Editing a minibinder against the putative methyltransferase Mvan_0910

The target, the putative S-adenosyl-L-methionine-dependent methyltransferase Mvan_0910 from Mycobacteriaceae: MADNDRDGWDPASGVGLSATEGAAARAVVGRRKTPLVRDPFAEPLVCAVGVDSLTRLAQQSGVDGESGFAIPRMVDWIAARTRFFDDYFNAGQTDGIRQSVILGAGLDSRTYRLPWLPGATVYEIDQPGVVEFKNETMDRLQAQPLADRRPVAADLRGDWAPPLRIRGFDPSLPTMWSAEGLLPYLRAEDQMQVLDEISALSSKGSRLAADTVDDIGELAARIALSRGPRNPVAESDADLGGASSSHAVAQRLQSHGWLSNTRPAPQLFAAYAMPPLAEDQELYRKITVVTAMLR

The starting binder, 86 residues long: SKELKELLIFIIEHLMDVVKISIKNGEEEDKEALEYLKERKEKAKKNVGSKNIDFVLDFIEKMAEIFKKSGSNPFFLFELYDLVNS

Predicted starting complex, target first:
């Protein structure tokens, strides 16, 4: 048996498995004939995790259905989301921002693949096990960051600001914050706490990008997904008002002085010339990206 | 449909892999889930002429606990639900 540490990362966190599924989707996207995004680290990262089904998905040659696998519509969403956040970081750099924080970084590869400008520092916050796995795996792949990459081991439901500051974060600098594929996995209280802490750590000119899922409790009930303390998809609608978490996020940011904008996923699909969502694809129609700028 | 069958088989295989990891990490009750998934995979592969819709809805209902426990992306279940109701 090979090294159990490489095959035995702890899926109990849930973030690691979900991150691997997202990375597998990014690998599929990159194999398309005209890929919206290319993430050359996605497939090697998935293979290093070693979940056979995801490895097979990540290794599919990039034409829907021709490889013998149905490709979930999730792959299209991951393409759009990845492109949106890539553009977000690149635009902030063009506008002179050099400090970035990726919340819930998981298997994010942007520090290794985006064209970071000289002086760019990127903090990647995730739980200790995720940070350790990614560091070890990227070292084994001989991947070289294209920015000053600073991993931060912290629980985003706890007090993550001190570990971030210890690693060198400067709250006087304008910052690009990202919360990609994160907020829907947090309880409403934890979502608001993260936004409050981001606001407390931000100076004028800082930016934020995040995605949310409206009505996620209602959608989960339709598939008989049991509510539980560890499954945020089954969180009570009462915690966020359930009907519009994107509104709650935008409103909380506005209360801290942010100017925000929301875009539903169908608008992103249209902007990227992707096939439109069918009316029966309710989940993806409930996804909203939020961007904000602190004046 | 062909797309429904292919997605169902992929999801079953994915959950089998997740459950195998869980069993390796000491979760004894997941041995029963693995045997159930093996049976469902074989039934999904066969052209039995039965009501595939009922088969898929029963699978979604029973797999919700595995998705909750594992932290796997529930989008897979939403996709099955959408396809069976389309």
């Amino acid at each position: 048996m090979a090294d159990n540490d490489r095959d035995g990362w702890d899926p109990a966190s849930g973030v690691g498995l979900s991150a691997t599924e997202g990375a597998a989707a990014r690998a599929v996207v990159g194999r398309r004939k005209t890929p919206l995004v290319r993430d050359p680290f996605a497939e090697p990262l998935v293979c290093a995790v070693g979940v056979d089904s995801l490895t097979r998905l990540a290794q599919q040659s990039g034409v829907d259905g021709e490889s013998g696998f149905a490709i979930p519509r999730m792959v299209d969403w991951i393409a759009a989301r990845t492109r949106f956040f890539d553009d977000y970081f690149n635009a902030g750099q063009t506008d002179g921002i050099r400090q970035s924080v990726i919340l819930g970084a998981g298997l994010d590869s942007r520090t290794y693949r985006l064209p970071w400008l000289p002086g760019a520092t990127v903090y990647e916050i995730d739980q200790p096990g995720v940070v350790e796995f990614k560091n070890e795996t990227m070292d084994r792949l001989q991947a070289q960051p294209l920015a000053d990459r600073r991993p931060v081991a912290a629980d985003l439901r706890g007090d993550w600001a001190p570990p971030l500051r210890i690693r060198g974060f400067d709250p006087s600098l304008p910052t690009m914050w990202s919360a990609e594929g994160l907020l829907p996995y947090l309880r409403a209280e934890d979502q608001m706490q993260v936004l409050d802490e981001i606001s407390a750590l931000s100076s004028k000119g800082s930016r934020l990008a995040a995605d949310t899922v409206d009505d996620i409790g209602e959608l989960a009930a339709r598939i008989a997904l049991s509510r539980g303390p560890r499954n945020p998809v089954a969180e009570s609608d009462a915690d966020l008002g359930g009907a519009s978490s994107s509104h709650a996020v935008a409103q909380r940011l506005q209360s801290h002085g942010w100017l925000s904008n929301t875009r539903p996923a169908p608008q992103l699909f249209a902007a990227y010339a992707m096939p439109p969502l069918a009316e029966d694809q309710e989940l993806y129609r409930k996804i909203t990206v939020v961007t904000a700028m602190l004046r | 449909s062909k797309e429904l069958k292919e997605l169902l088989i992929f999801i079953i295989e994915h959950l089998m892999d997740v459950v195998k990891i869980s069993i390796k990490n000491g979760e004894e009750e997941d041995k029963e889930a693995l045997e159930y998934l093996k049976e469902r995979k074989e039934k999904a592969k066969k052209n039995v002429g039965s009501k595939n819709i009922d088969f898929v809805l029963d699978f979604i209902e029973k797999m919700a606990e595995i998705f909750k426990k594992s932290g796997s992306n529930p989008f897979f279940l939403f996709e099955l639900y959408d396809l069976v109701n389309s």

The site is mostly helical, mixing nonpolar target residues such as L17, M74 and I223 with polar ones such as E21, S53 and R56. The binder meets it mainly through helices 1 and 4. All structures and binding effects here are computed, and none has been tested by experiment.

Round 1. Does R40Q+E79D hurt or help binding? Prediction: It helps, and the pair becomes the running best. Binder position 40, in helix 2, has no lasting target contact either way. In helix 4, the shorter D79 keeps glutamate's hydrogen bonds to target Y284 and the backbone of R73 and M74, and now rests against P72. A shorter acid may hold these bonds with less flexibility, but neither edit is tested alone.

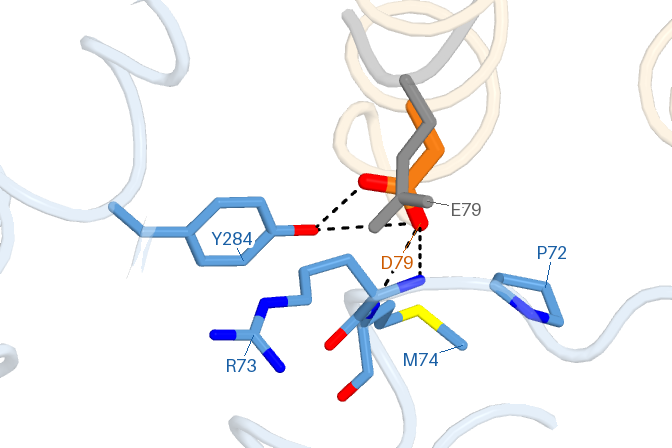
E79D beside target P72, R73, M74 and Y284, with the old side chain gray, the new one orange and target residues blue. The close-ups each come from a single predicted structure, whose polar contacts are dashed; only those that persist from model to model count as bonds in the text.

Round 2. Does the E6D+F10R variant bind more tightly than the running best? Prediction: No, far less tightly. In helix 1, D6 loses glutamate's hydrogen bond to the target's A70 backbone. R10 picks up a bond there but abandons target S53 and L57, which phenylalanine covered. Putting a charge in place of that nonpolar ring is a plausible cost, though E6D may share the blame.

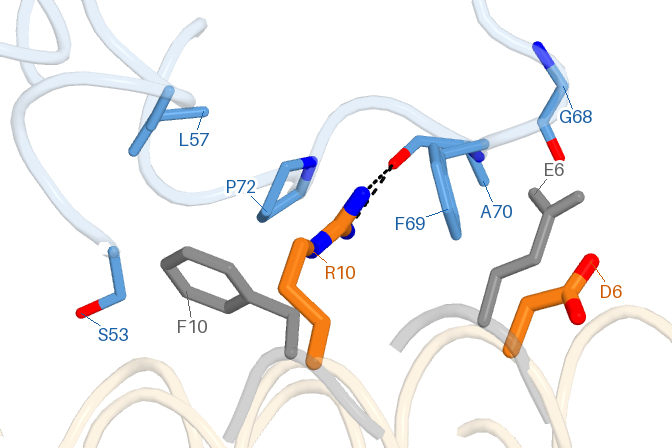
F10R and E6D near target S53, L57, F69 and A70.

Round 3. How does F75N stack up against the running best? Prediction: Far behind it. Binder F75, in helix 4, nestles among target M74, W77, L283, Y284 and I287. Asparagine reaches only M74 and Y284, and the binder moves, losing contact with target L17, I223 and R227. This lone edit suggests that a small polar side chain cannot fill so hydrophobic a pocket.

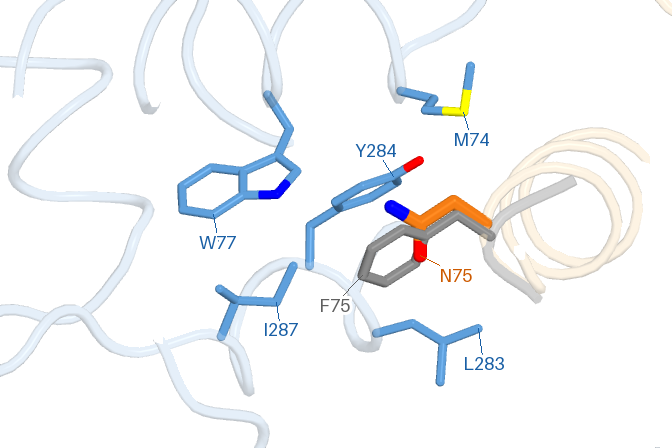
F75N among target M74, W77, L283, Y284 and I287.

Round 4. What would you expect from E6L+D79V? Prediction: Much weaker binding. Neither new side chain can form hydrogen bonds. L6 gives up the bond to target A70 and only grazes G68 and F69, while V79 loses those to target R73, M74 and Y284. The binder also settles differently. One or both positions probably need a polar group.

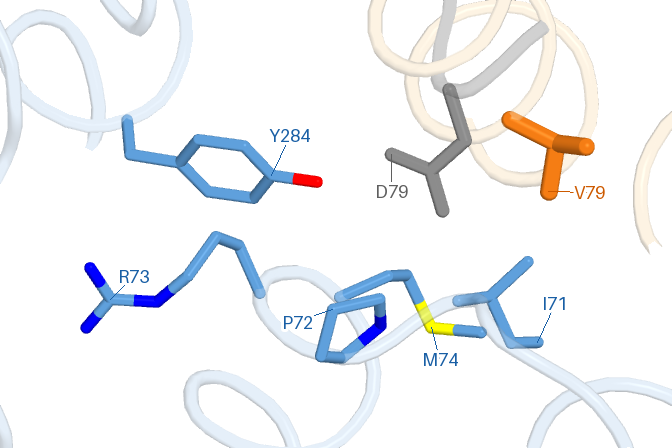
D79V near target I71, R73, M74 and Y284.

Round 5. What happens to binding with S72K+F75I? Prediction: It likely goes down. Binder loop residue S72 touches target L17 and hydrogen-bonds to E21, whereas lysine finds no stable partner despite E21's opposite charge. I75 retains only target M74 and I287, and the binder repositions. Hydrophobicity alone may not replace the ring, though the lost serine could also explain the drop.

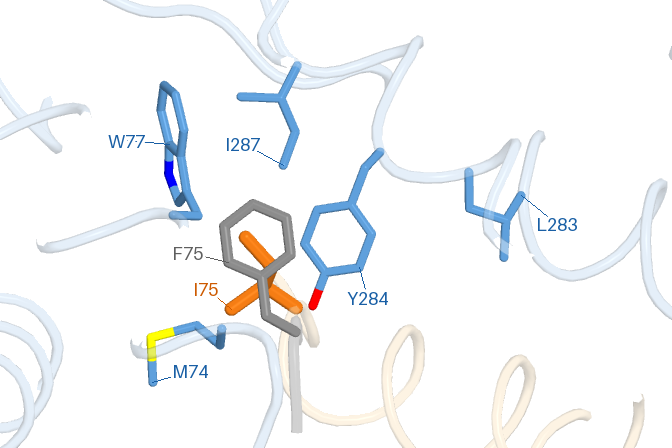
F75I among target M74, W77, Y284 and I287.

Round 6. Does F75Y+Y81S hurt or help binding? Prediction: Neither, so the running best stands. Y75 keeps most of the pocket contacts and adds hydrogen bonds to target W77 and Y284. Further along helix 4, S81 gives up tyrosine's contact with target I223 and S226. Both edits may be harmless, or a gain may offset a loss.

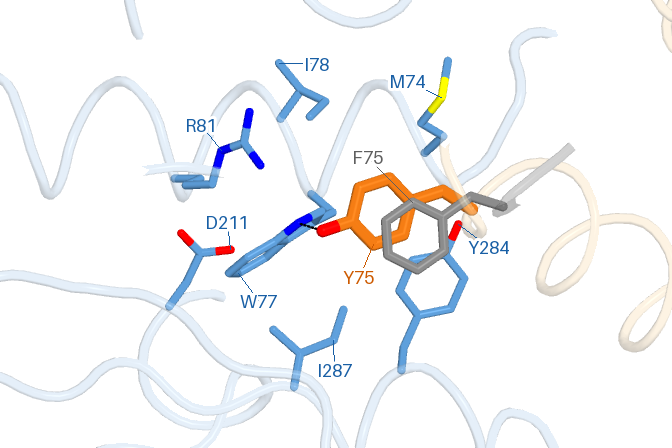
F75Y among target M74, W77, I78, Y284 and I287.

Round 7. Does L15A+E61S bind more tightly than the running best? Prediction: Yes, more tightly, and both edits are carried forward. Binder position 15, in helix 1, makes no persistent target contact before or after. In helix 3, E61 leans on target P232, while the small, uncharged S61 hydrogen-bonds to N231. That bond may help, but the credit cannot be divided.

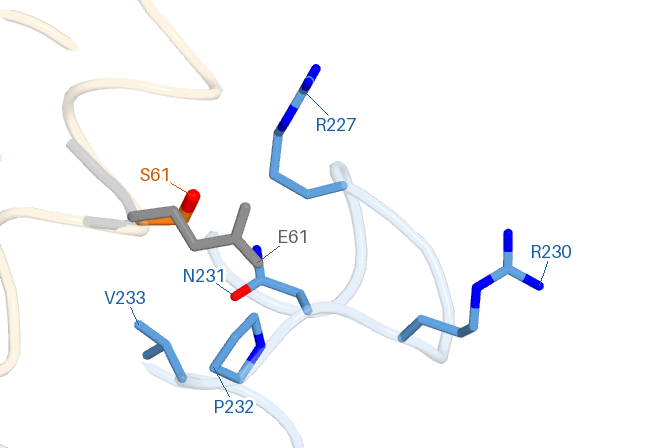
E61S near target R227, N231 and P232.

Round 8. How does P74Y+F76N compare with the running best? Prediction: It falls behind. At the start of binder helix 4, proline and tyrosine both merely brush the target. N76 touches target I71 but gives up phenylalanine's contact with E21 and M74. Losing that broad ring may be the cost, as may losing a proline, which often suits a helix's first turn.

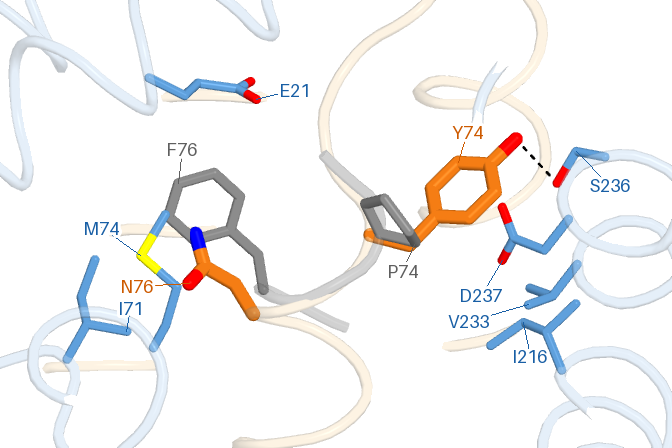
F76N and P74Y near target E21, I71, M74 and D237.

Round 9. What would you expect from D17F+F75W? Prediction: Much weaker binding. In helix 1, F17 removes a like-charge pairing with target D52 and reaches W9, but forfeits aspartate's hydrogen bonds to S53. W75 gains target I78 yet loses L283, Y284 and I287, and the binder is displaced. Tryptophan may be too bulky, the S53 bonds may matter, or both.

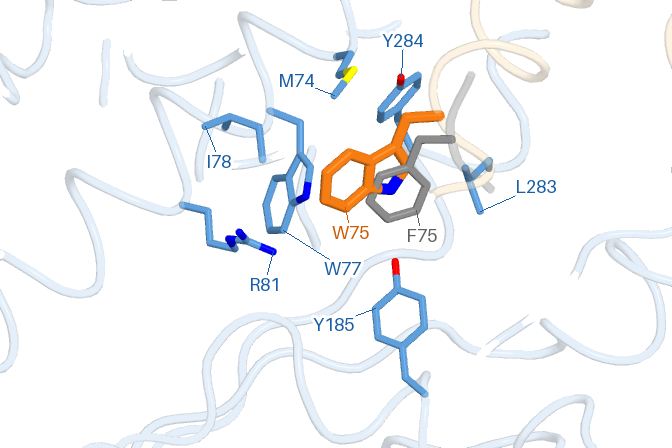
F75W near target M74, W77, I78 and Y284.

Round 10. What happens to binding with E65D? Prediction: It likely stays put, and the edit is not kept. Neither acid at this helix 3 position holds a contact with the target, so shortening the side chain while keeping its charge has little to disturb.

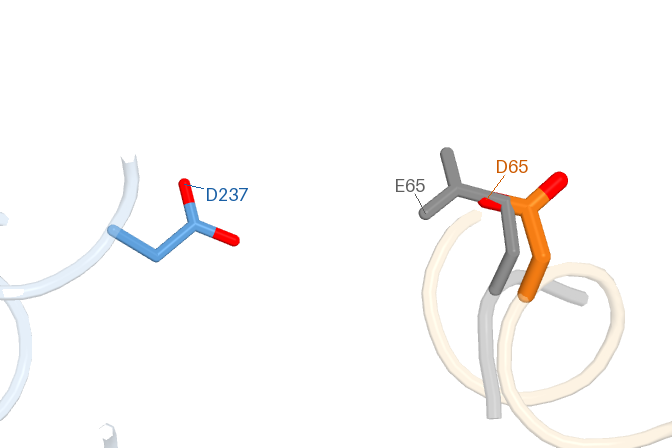
E65D with target D237.

Round 11. Does V18W+K68F hurt or help binding? Prediction: It hurts. In helix 1, V18 touches target L17, and tryptophan adds A12, G16 and V51. In helix 3, lysine and phenylalanine both lie against target L240. Binder H14 gains target L17 but slips off S53, which could reflect crowding. The contacts give no firm explanation, but touching more residues is no guarantee of improvement.

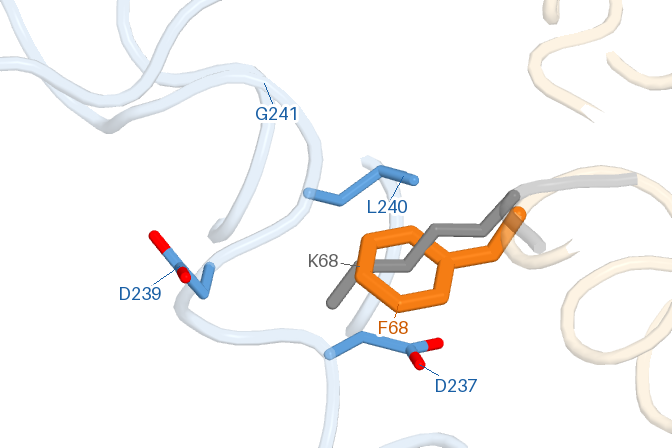
K68F near target D237, D239 and L240.

Round 12. Does I53P bind more tightly than the running best? Prediction: Yes, more tightly, and it becomes the running best. Binder position 53, in helix 3, stays clear of the target with either residue. Elsewhere, binder N73 gains hydrogen bonds to target S18 and E21, while binder D54 loses a salt bridge to target R227. Proline restricts the backbone, so the benefit may come indirectly through the binder's shape.

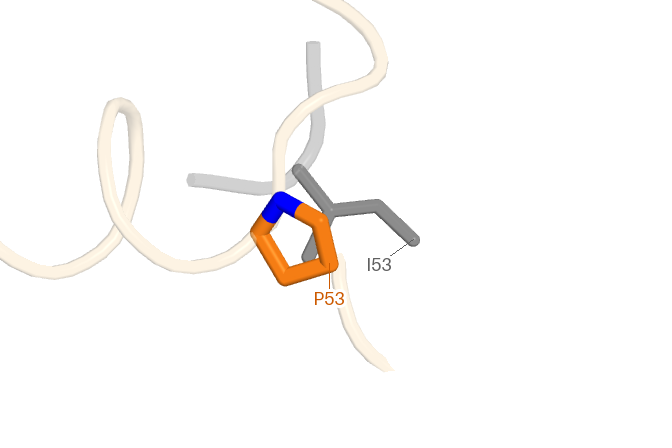
I53P, with no target residue close enough to draw.

Round 13. How does V18T+D79E stack up against the running best? Prediction: Behind it. T18 still touches target L17, but brings a hydroxyl to a nonpolar partner. The restored E79 still hydrogen-bonds to target M74 and Y284. The binder shifts, breaking salt bridges from its K24 and D58 to target D10 and R227, respectively. This fits the preference for aspartate suggested in round 1, though threonine could be responsible.

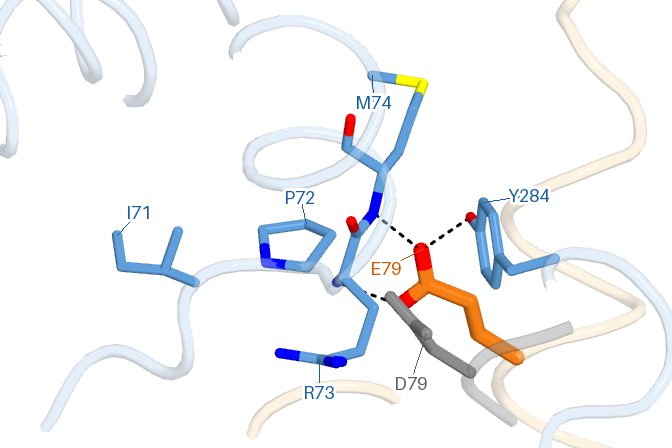
D79E beside target P72, R73, M74 and Y284.

Round 14. What would you expect from S70A? Prediction: Roughly unchanged binding, so S70 stays. At this helix 3 position, serine and alanine both just skim target L17, so the hydroxyl appears to contribute little. The salt bridge from binder K24 to target D10 disappears without an evident net cost.

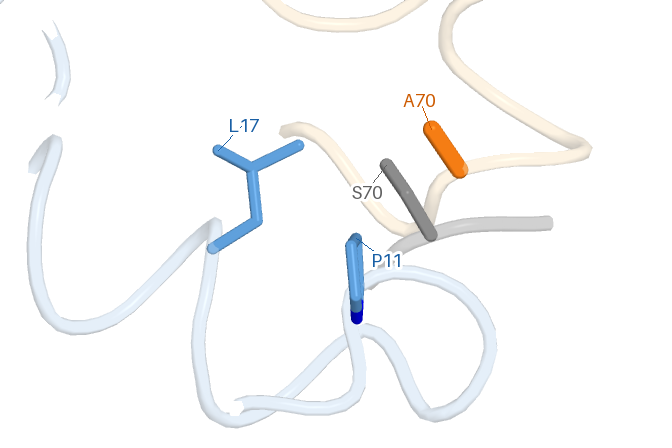
S70A near target P11 and L17.

Round 15. What happens to binding with K68A? Prediction: It likely holds level, and the edit is not adopted. In this running best, neither lysine nor alanine at binder position 68 engages the target consistently. Binder N73 loses the hydrogen bonds it gained in round 12, which casts doubt on them as the source of that improvement.

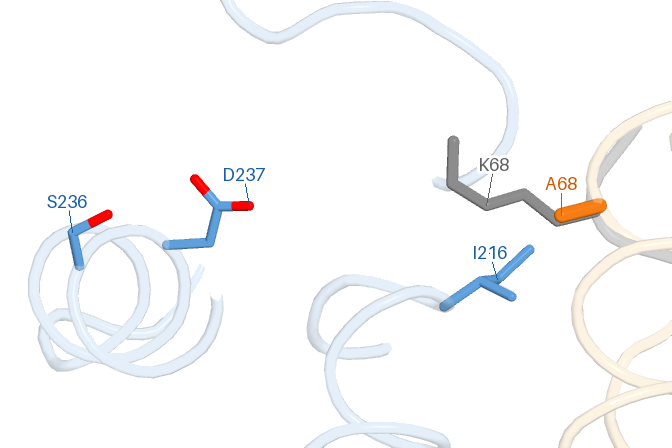
K68A near target I216, S236 and D237.

The overall best comes from round 12 and carries L15A+R40Q+I53P+E61S+E79D. It is predicted to bind far better than the start, with a confidently modeled interface.

Its sequence: SKELKELLIFIIEHAMDVVKISIKNGEEEDKEALEYLKEQKEKAKKNVGSKNPDFVLDFISKMAEIFKKSGSNPFFLFDLYDLVNS

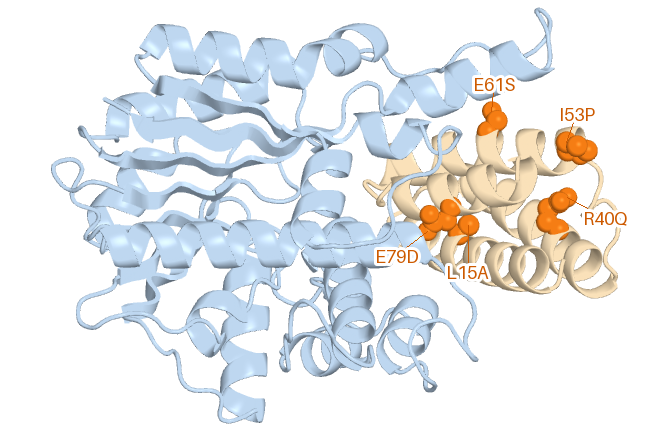
The final complex, with the target pale blue, the binder pale orange and side chains that differ from the start as orange spheres.

What does this target want from a binder? Most clearly, the predictions favor phenylalanine at binder position 75, in the pocket of target M74, W77, Y284 and I287, with tyrosine a possible alternative. Evidence from paired edits also favors nonpolar rings at binder positions 10 and 76, valine at 18, and hydrogen-bonding side chains facing polar groups: binder D17 to target S53, binder S72 to target E21, and binder D79 to target Y284 and the M74 backbone. Binder H14 and F78 contact the target in both the starting and final designs but are never edited.

Beyond that core, the predictions favor proline at binder position 53 and the combination of A15, Q40 and S61, and are indifferent to E65D, K68A and S70A. They argue against a small polar residue at 75 and, less certainly, against isoleucine or tryptophan there, a charge at 10, bulk at 18, or nonpolar replacements for the acids at 17 and 79.